User: The target is eukaryotic translation initiation factor 4C: KPSGKGGKNRRRGKNENESEKRELVFKEDGQEYAQVIKMLGNGRLEAMCFDGVKRLCHIRGKLRKKVWINTSDIILVGLRDYQDNKADVILKYNADEARSLKAYGELPEHGEDHLSPGVQDQPG

The starting binder is a nanobody, numbered sequentially along its chain: QVKLEESGGGLVQAGRSLRLSCAASEHFSSIYKMGWFRQAPGKERESVAVILLGSGRTSYADSVKGRFTISRDNAKKTLYLQMNSLKPEDTAVYYCAATLRSGPFDISWGQGTQVTVSS

Folding the sequences together gives this model.
């Protein structure tokens, strides 16, 4: 007699695939969210940190091998106590994670790009 | 761009308390973060306390932790800094700052309010 237990894979509403996704990481003391301004090569990038400071950020080789970081990506950086204009990249947020951070109020909106000529398509 | 107006500064004896206010021209729903900064004569402006208005998360300089509390009143569009156990070293011009959610890198500053702590 067939049962839902025998078809466990098809009944998993809380799918293990979803639970295997990494948890959203929020900034902590000594860390800051940032947006990549430009890639500098040799494991370095320049980012605008959301505390208002541009920083030269170092990307450890291990992370560089796992992810592609591009201009405009949202990243988490570790700030340095003794070098205020430098930081270390901790992780890159994917699009879903950045969207979640915005929904939590951790990141600002992208509203300014929406004020380009496309916004004026409405009759008026 | 947010217009900010600080008030509540003055002369106060060490060990006493003072509450600063900062009235904003924009509803807090359009503001990404606000904070208090201070600048003592001959020193660089430094961060004192910051709040992310969407999430409510706060941060404080080590020198003021446990003594200062940042808070807000959304209805009044006003940010506060409660300063307890004041020390002469807290003497400075205190500035309110804000960034809009639509333009987070453009910082709006108030004109500042003087706090003087006498021994």
């Amino acid at each position: 007699k067939p049962s839902g237990k025998g078809g466990k894979n098809r009944r998993r509403g809380k799918n293990e695939n979803e639970s295997e996704k990494r948890e959203l990481v929020f900034k902590e003391d000594g860390q800051e969210y940032a947006q990549v301004i430009k890639m500098l090569g040799n494991g370095r990038l320049e980012a605008m940190c959301f505390d208002g400071v541009k920083r030269l950020c170092h990307i450890r080789g291990k992370l560089r091998k796992k992810v592609w970081i591009n201009t405009s990506d949202i990243i988490l950086v570790g700030l340095r106590d003794y070098q205020d204009n430098k930081a270390d990249v901790i992780l890159k947020y994917n699009a879903d994670e950045a969207r979640s951070l915005k929904a939590y109020g951790e990141l600002p909106e992208h509203g300014e790009d929406h004020l380009s000529p496309g916004v004026q398509d409405q009759p008026g | 761009q947010v217009k900010l107006e600080e008030s509540g500064g003055g002369l106060v004896q060490a060990g006493r308390s003072l509450r600063l206010s900062c009235a904003a021209s924009e509803h807090f729903s359009s503001i990404y973060k606000m904070g208090w900064f201070r600048q003592a004569p001959g020193k660089e402006r430094e961060s004192v306390a910051v709040i992310l208005l969407g999430s409510g998360r706060t941060s404080y300089a080590d020198s003021v932790k446990g003594r200062f509390t940042i808070s807000r009143d959304n209805a009044k569009k006003t940010l506060y800094l409660q300063m307890n156990s004041l020390k002469p070293e807290d003497t400075a011009v205190y500035y309110c700052a804000a960034t809009l959610r639509s333009g987070p890198f453009d910082i709006s500053w108030g004109q500042g309010t003087q706090v003087t702590v006498s021994s």

All structures and binding outcomes here come from computer prediction rather than measurement.

With the starting binder as the reference, is Y to V at position 32 a predicted upgrade for binding?

Reply: No, it's a predicted downgrade. The mutation replaces an aromatic ring in CDR1 with a short, branched side chain. Neither binder settles into a reliable pose, so the comparison is uncertain and no contact explains it. The reference stays.

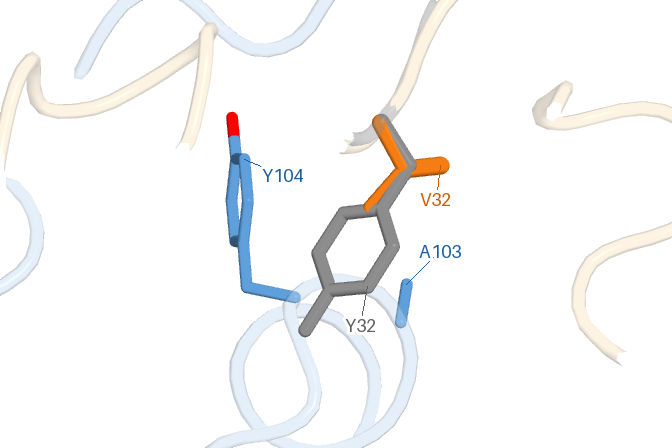
Y to V at position 32 near target A103 and Y104, with the old binder laid onto the new pose, the old side chain gray, the new one orange and target residues blue. In every panel, a dashed line is a polar contact in that particular model; the text counts only contacts that most of the models share.

User: For Y to F at position 32, which way does predicted binding move?

Reply: Downward, so Y32 stays. Phenylalanine keeps the ring and drops only the hydroxyl, but both poses are again too uncertain to show whether that group matters at the interface.

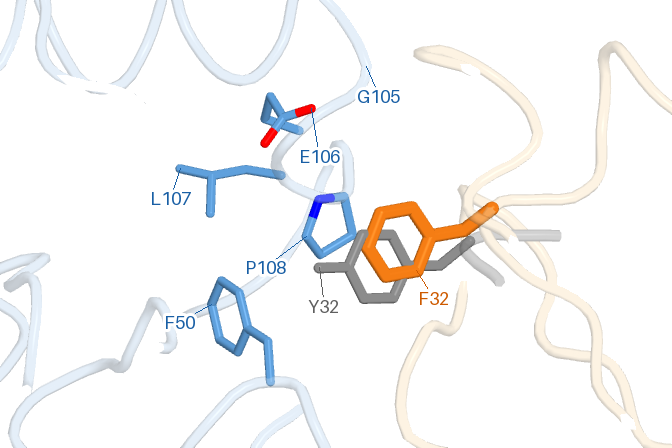
Y to F at position 32, with target F50 and G105 through P108.

User: True or false: S to I at position 55 would outperform the reference in predicted binding.

Reply: False, it would underperform, and it is dropped. A small polar side chain in CDR2 becomes larger and hydrophobic. With no dependable placement for either binder, the cause remains unclear.

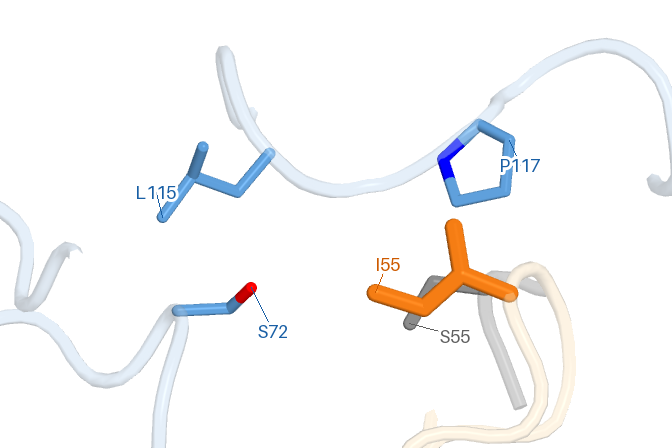
S to I at position 55 near target S72, L115 and P117, with the old binder laid onto the new pose.

User: Is K to R at position 33 predicted to strengthen or weaken binding?

Reply: It is predicted to strengthen it greatly. With lysine at this CDR1 position the binder has no reliable pose. With arginine it has one, in which R33 hydrogen bonds to the backbone of target F50 and D51 and rests against D51. Both side chains are positive, so charge alone is an unlikely explanation. Arginine's flat guanidinium group reaches farther and offers more hydrogen bond donors, which probably suits the backbone carbonyls of this target loop. This variant becomes the reference.

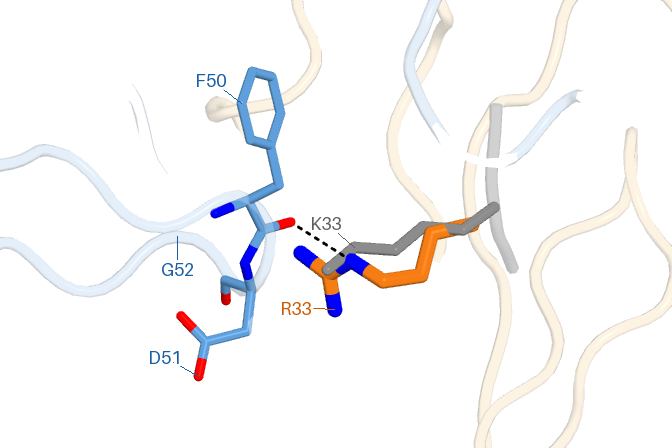
K to R at position 33, with target F50, D51 and G52.

User: What is the expected affinity change for S to W at position 55?

Reply: A large predicted decrease. In the reference, the binder's S55 lies against target G105 and E106 and hydrogen bonds to E106. With tryptophan, the pose becomes unreliable. Serine seems to fit a close approach to this loop, where a bulky ring would have little room and could not easily reproduce the bond. S55 stays.

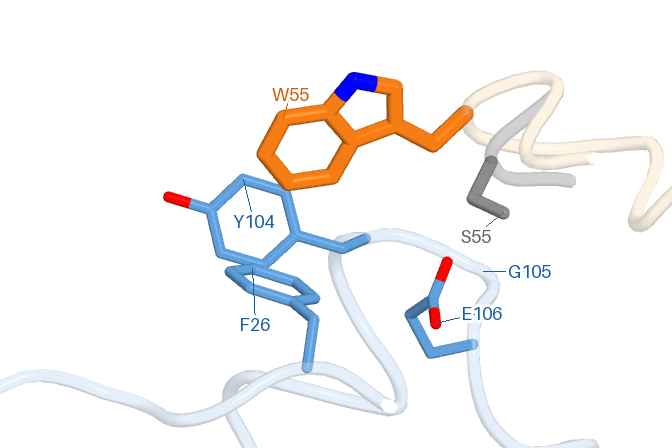
S to W at position 55, with target F26, Y104, G105 and E106.

User: Is S to K at position 102 a predicted upgrade over the reference?

Reply: No, it's a sideways move in the predictions. The binder's S102, in CDR3, only grazes target H110, while the longer lysine lies against it. The extra contact brings no evident benefit, perhaps because holding a flexible side chain still costs about as much as the contact returns. The reference is unchanged.

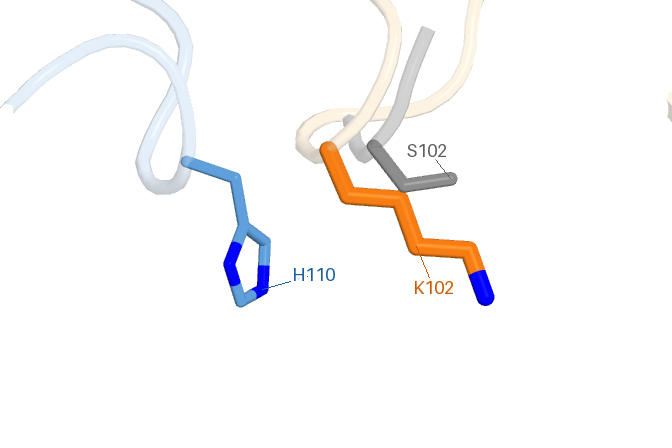
S to K at position 102, with target H110.

User: Which direction does predicted binding take with S to F at position 59?

Reply: Sharply downward. The binder's S59, in CDR2, has no lasting contact with the target, yet phenylalanine there leaves the complex without a trustworthy pose. No lost contact at this position accounts for that. The ring might crowd the interface or disturb neighboring binder residues, but this is conjecture. S59 stays.

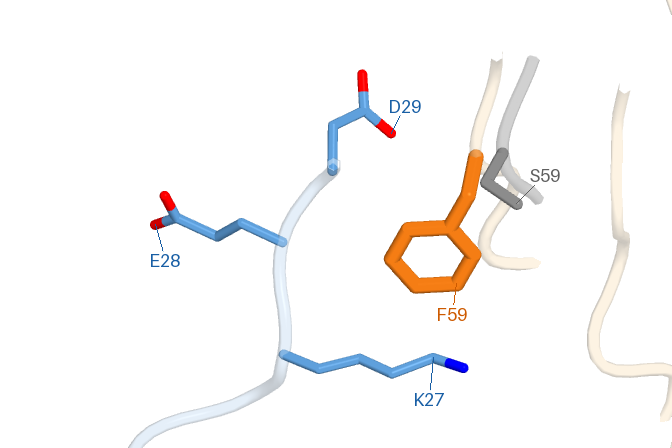
S to F at position 59, with target K27, E28 and D29.

User: True or false: R to T at position 101 would beat the reference in predicted binding.

Reply: True, it would outperform it. The binder's R101, in CDR3, rests against target H110, whereas threonine just brushes target P108 and G111. Since the variant improves with lighter contact, the contacts alone don't explain the gain. One possibility is that a shorter, uncharged side chain is easier to accommodate beside this loop. T101 joins R33 in the new reference.

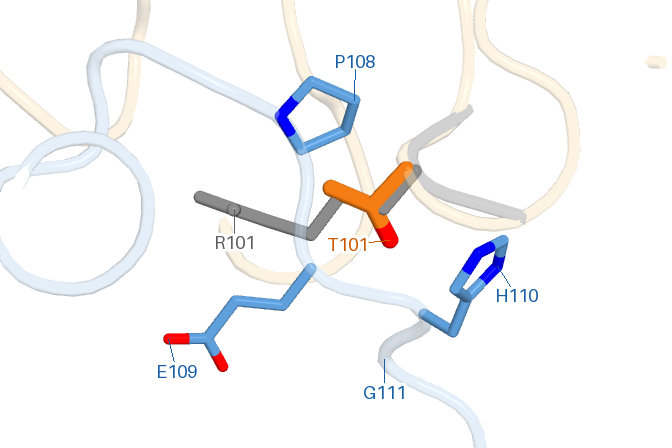
R to T at position 101, with target P108, E109, H110 and G111.

User: Does R to N at position 33 strengthen or weaken predicted binding?

Reply: It weakens it greatly. In the current reference, the binder's R33 hydrogen bonds to the backbone of target F50 and leans on D51. With asparagine, no reliable pose remains. Asparagine can donate hydrogen bonds, but it is much shorter and neutral. Taken with the lysine result, this suggests the site needs arginine's combination of reach and head group. R33 stays.

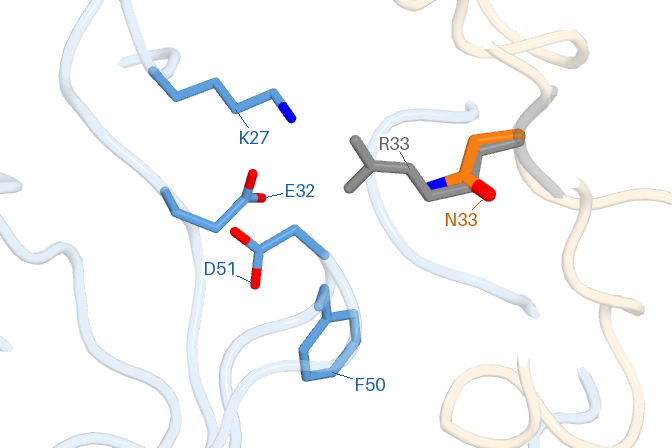
R to N at position 33, with target K27, E32, F50 and D51.

User: On the current reference, what affinity change is expected from S to I at position 55?

Reply: A large predicted decrease. This time the reference has a defined pose, with its S55 nestled against target G105 and E106 and hydrogen bonded to E106. The variant loses that certainty of placement. Isoleucine's side chain cannot hydrogen bond and adds branched bulk. Along with tryptophan, it points to a need for something small and polar, though size and bonding cannot be separated here. Serine is kept.

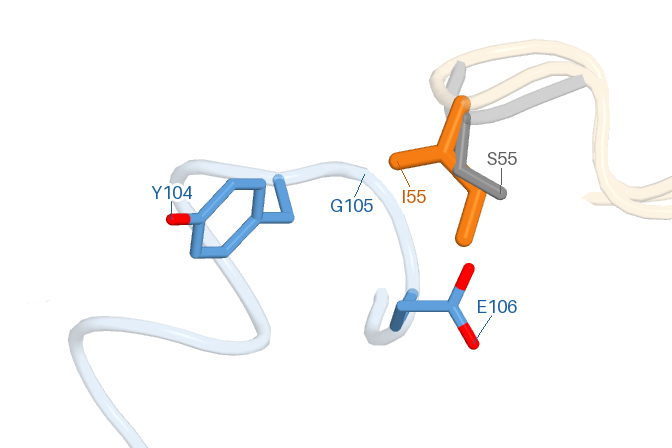
S to I at position 55 near target Y104, G105 and E106, with the variant laid onto the earlier design's pose.

User: Do the predictions make T to Q at position 101 an upgrade?

Reply: Yes, it's a predicted upgrade. Where the binder's T101 only skims target P108 and G111, Q101 hydrogen bonds to the backbone of target E109. Glutamine may offer useful reach without arginine's charge and bulk. The pose also shifts, and the binder's R57 loses contact with target F26, so the gain may not come from the new bond alone. The reference now carries R33 and Q101.

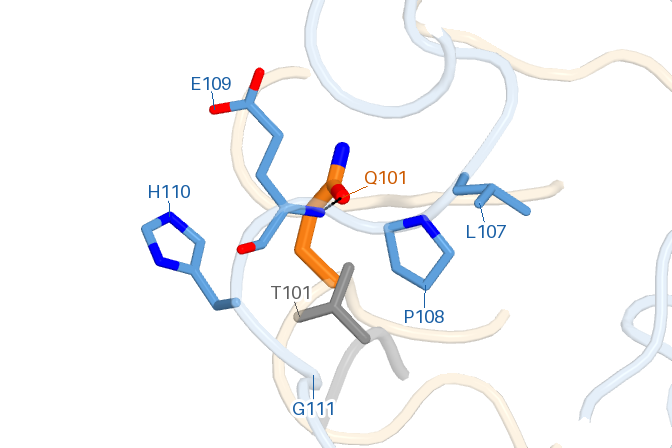
T to Q at position 101, with target L107 through G111.

User: For G to F at position 103, what is the direction of any change in predicted binding?

Reply: There is no real change. The binder's G103, in CDR3, makes no persistent target contact, while phenylalanine reaches target Q120 and D121. These polar residues near the end of the target chain probably offer an aromatic ring little hydrophobic surface to bury. The mutation is not carried forward.

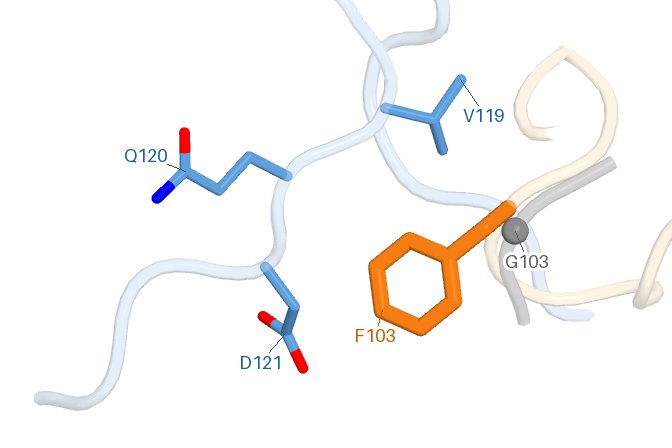
G to F at position 103, with target V119, Q120 and D121.

User: True or false: F to W at position 105 would outdo the reference in predicted binding.

Reply: False, it would underperform by a wide margin. The binder's F105, in CDR3, sits against a hydrophobic patch of target M48, F50 and L115, and tryptophan touches the same residues. Elsewhere, the binder's P104 gains contact with target G111 and its R57 loses contact with target K27. These changes don't clearly explain so large a drop, but the bigger ring may fit the patch poorly and nudge the binder out of position. F105 stays.

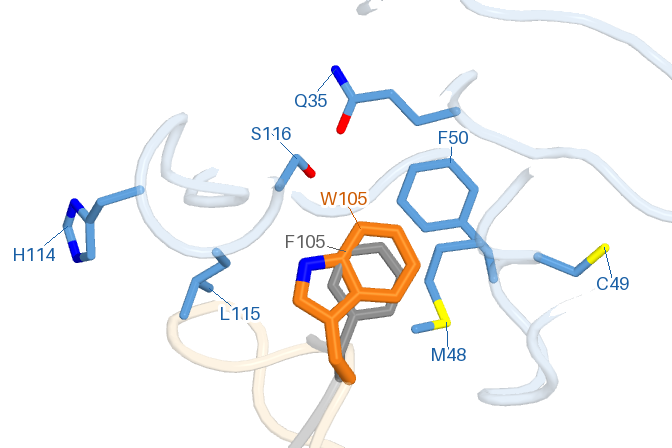
F to W at position 105, with target Q35, M48, C49, F50, H114, L115 and S116.

User: Is G to S at position 54 expected to strengthen or weaken binding?

Reply: It is expected to weaken it. Glycine and serine at this CDR2 position both make only glancing contact with target Y104 and G105, so the contacts give no reason. Glycine allows backbone angles that other residues find costly, and the loop may need that freedom to place the neighboring S55. G54 is kept.

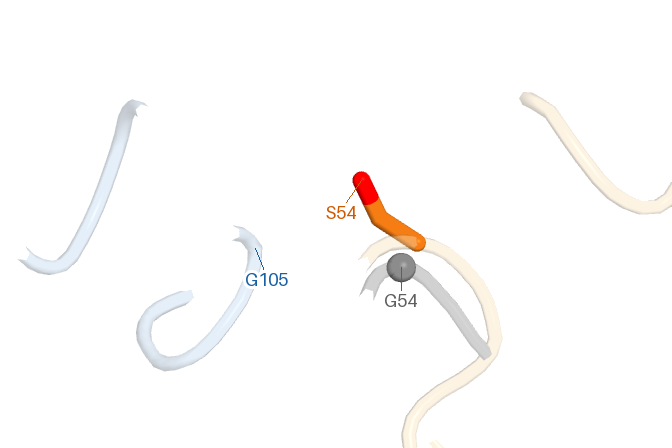
G to S at position 54, with target G105.

User: What is the expected affinity change for Y to R at position 32?

Reply: A large predicted decrease. In the reference, the binder's Y32 lies against target F50, E106, L107 and P108 and hydrogen bonds to the backbone of E106. Arginine leaves no dependable pose, probably because a flexible, charged side chain is a poor substitute for a ring on this largely hydrophobic surface. The earlier valine and phenylalanine results, though uncertain, fit the idea that both ring and hydroxyl help. Y32 stays.

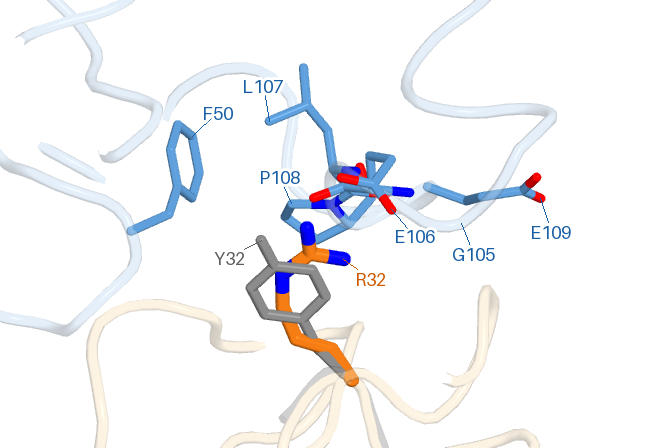
Y to R at position 32 near target F50 and G105 through E109, with the variant laid onto the earlier design's pose.

User: Is I to M at position 107 a predicted upgrade for binding?

Reply: No, it's a predicted sideways move. Neither side chain at this CDR3 position keeps in contact with the target, which likely explains why exchanging one hydrophobic residue for another matters little. The reference stands.

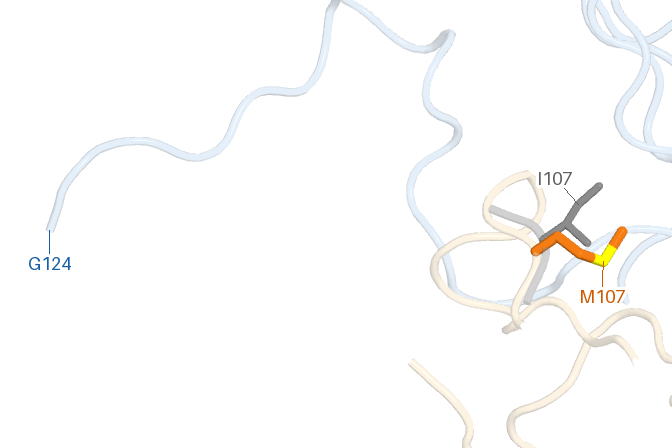
I to M at position 107, with target G124.

User: Which design is best overall, and what does this target want from a binder?

Reply: The best design carries K to R at position 33 and, by way of threonine, R to Q at position 101. It is predicted to bind far better than the starting nanobody, with a confidently modelled interface.

Its sequence is: QVKLEESGGGLVQAGRSLRLSCAASEHFSSIYRMGWFRQAPGKERESVAVILLGSGRTSYADSVKGRFTISRDNAKKTLYLQMNSLKPEDTAVYYCAATLQSGPFDISWGQGTQVTVSS

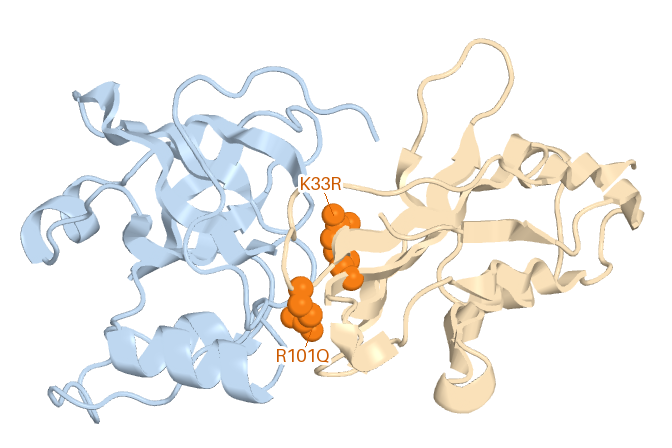
The whole final complex, with the target pale blue, the binder pale orange and the side chains that differ from the start as orange spheres.

The predictions favor a binder that engages the target around F50 and D51 and along the loop from G105 to L115. In CDR1, they favor arginine at 33 to bond with the target's F50 and D51 backbone, and tyrosine at 32 to lie between target F50 and that loop. In CDR2, they favor glycine at 54 and a small, polar serine at 55 to bond with target E106. In CDR3, they favor a neutral glutamine at 101 reaching the target's E109 backbone, and phenylalanine at 105 on target M48, F50 and L115.

Other modelled contacts are untested by mutation. The binder's L52 rests on target E106, and its P104 on target P108 and H114. Its R57 touches target K27 and forms a salt bridge with E106, while its framework K65 forms one with target D29.

The predictions argue against replacing the binder's Y32, R33 or G54, against bulky hydrophobic side chains at 55 or 59, and against a larger ring at 105. Extra contact from binder positions 102 and 103 brings no predicted gain, so the preference appears to be for well-placed hydrogen bonds and rings of the right size over simply touching more of the target.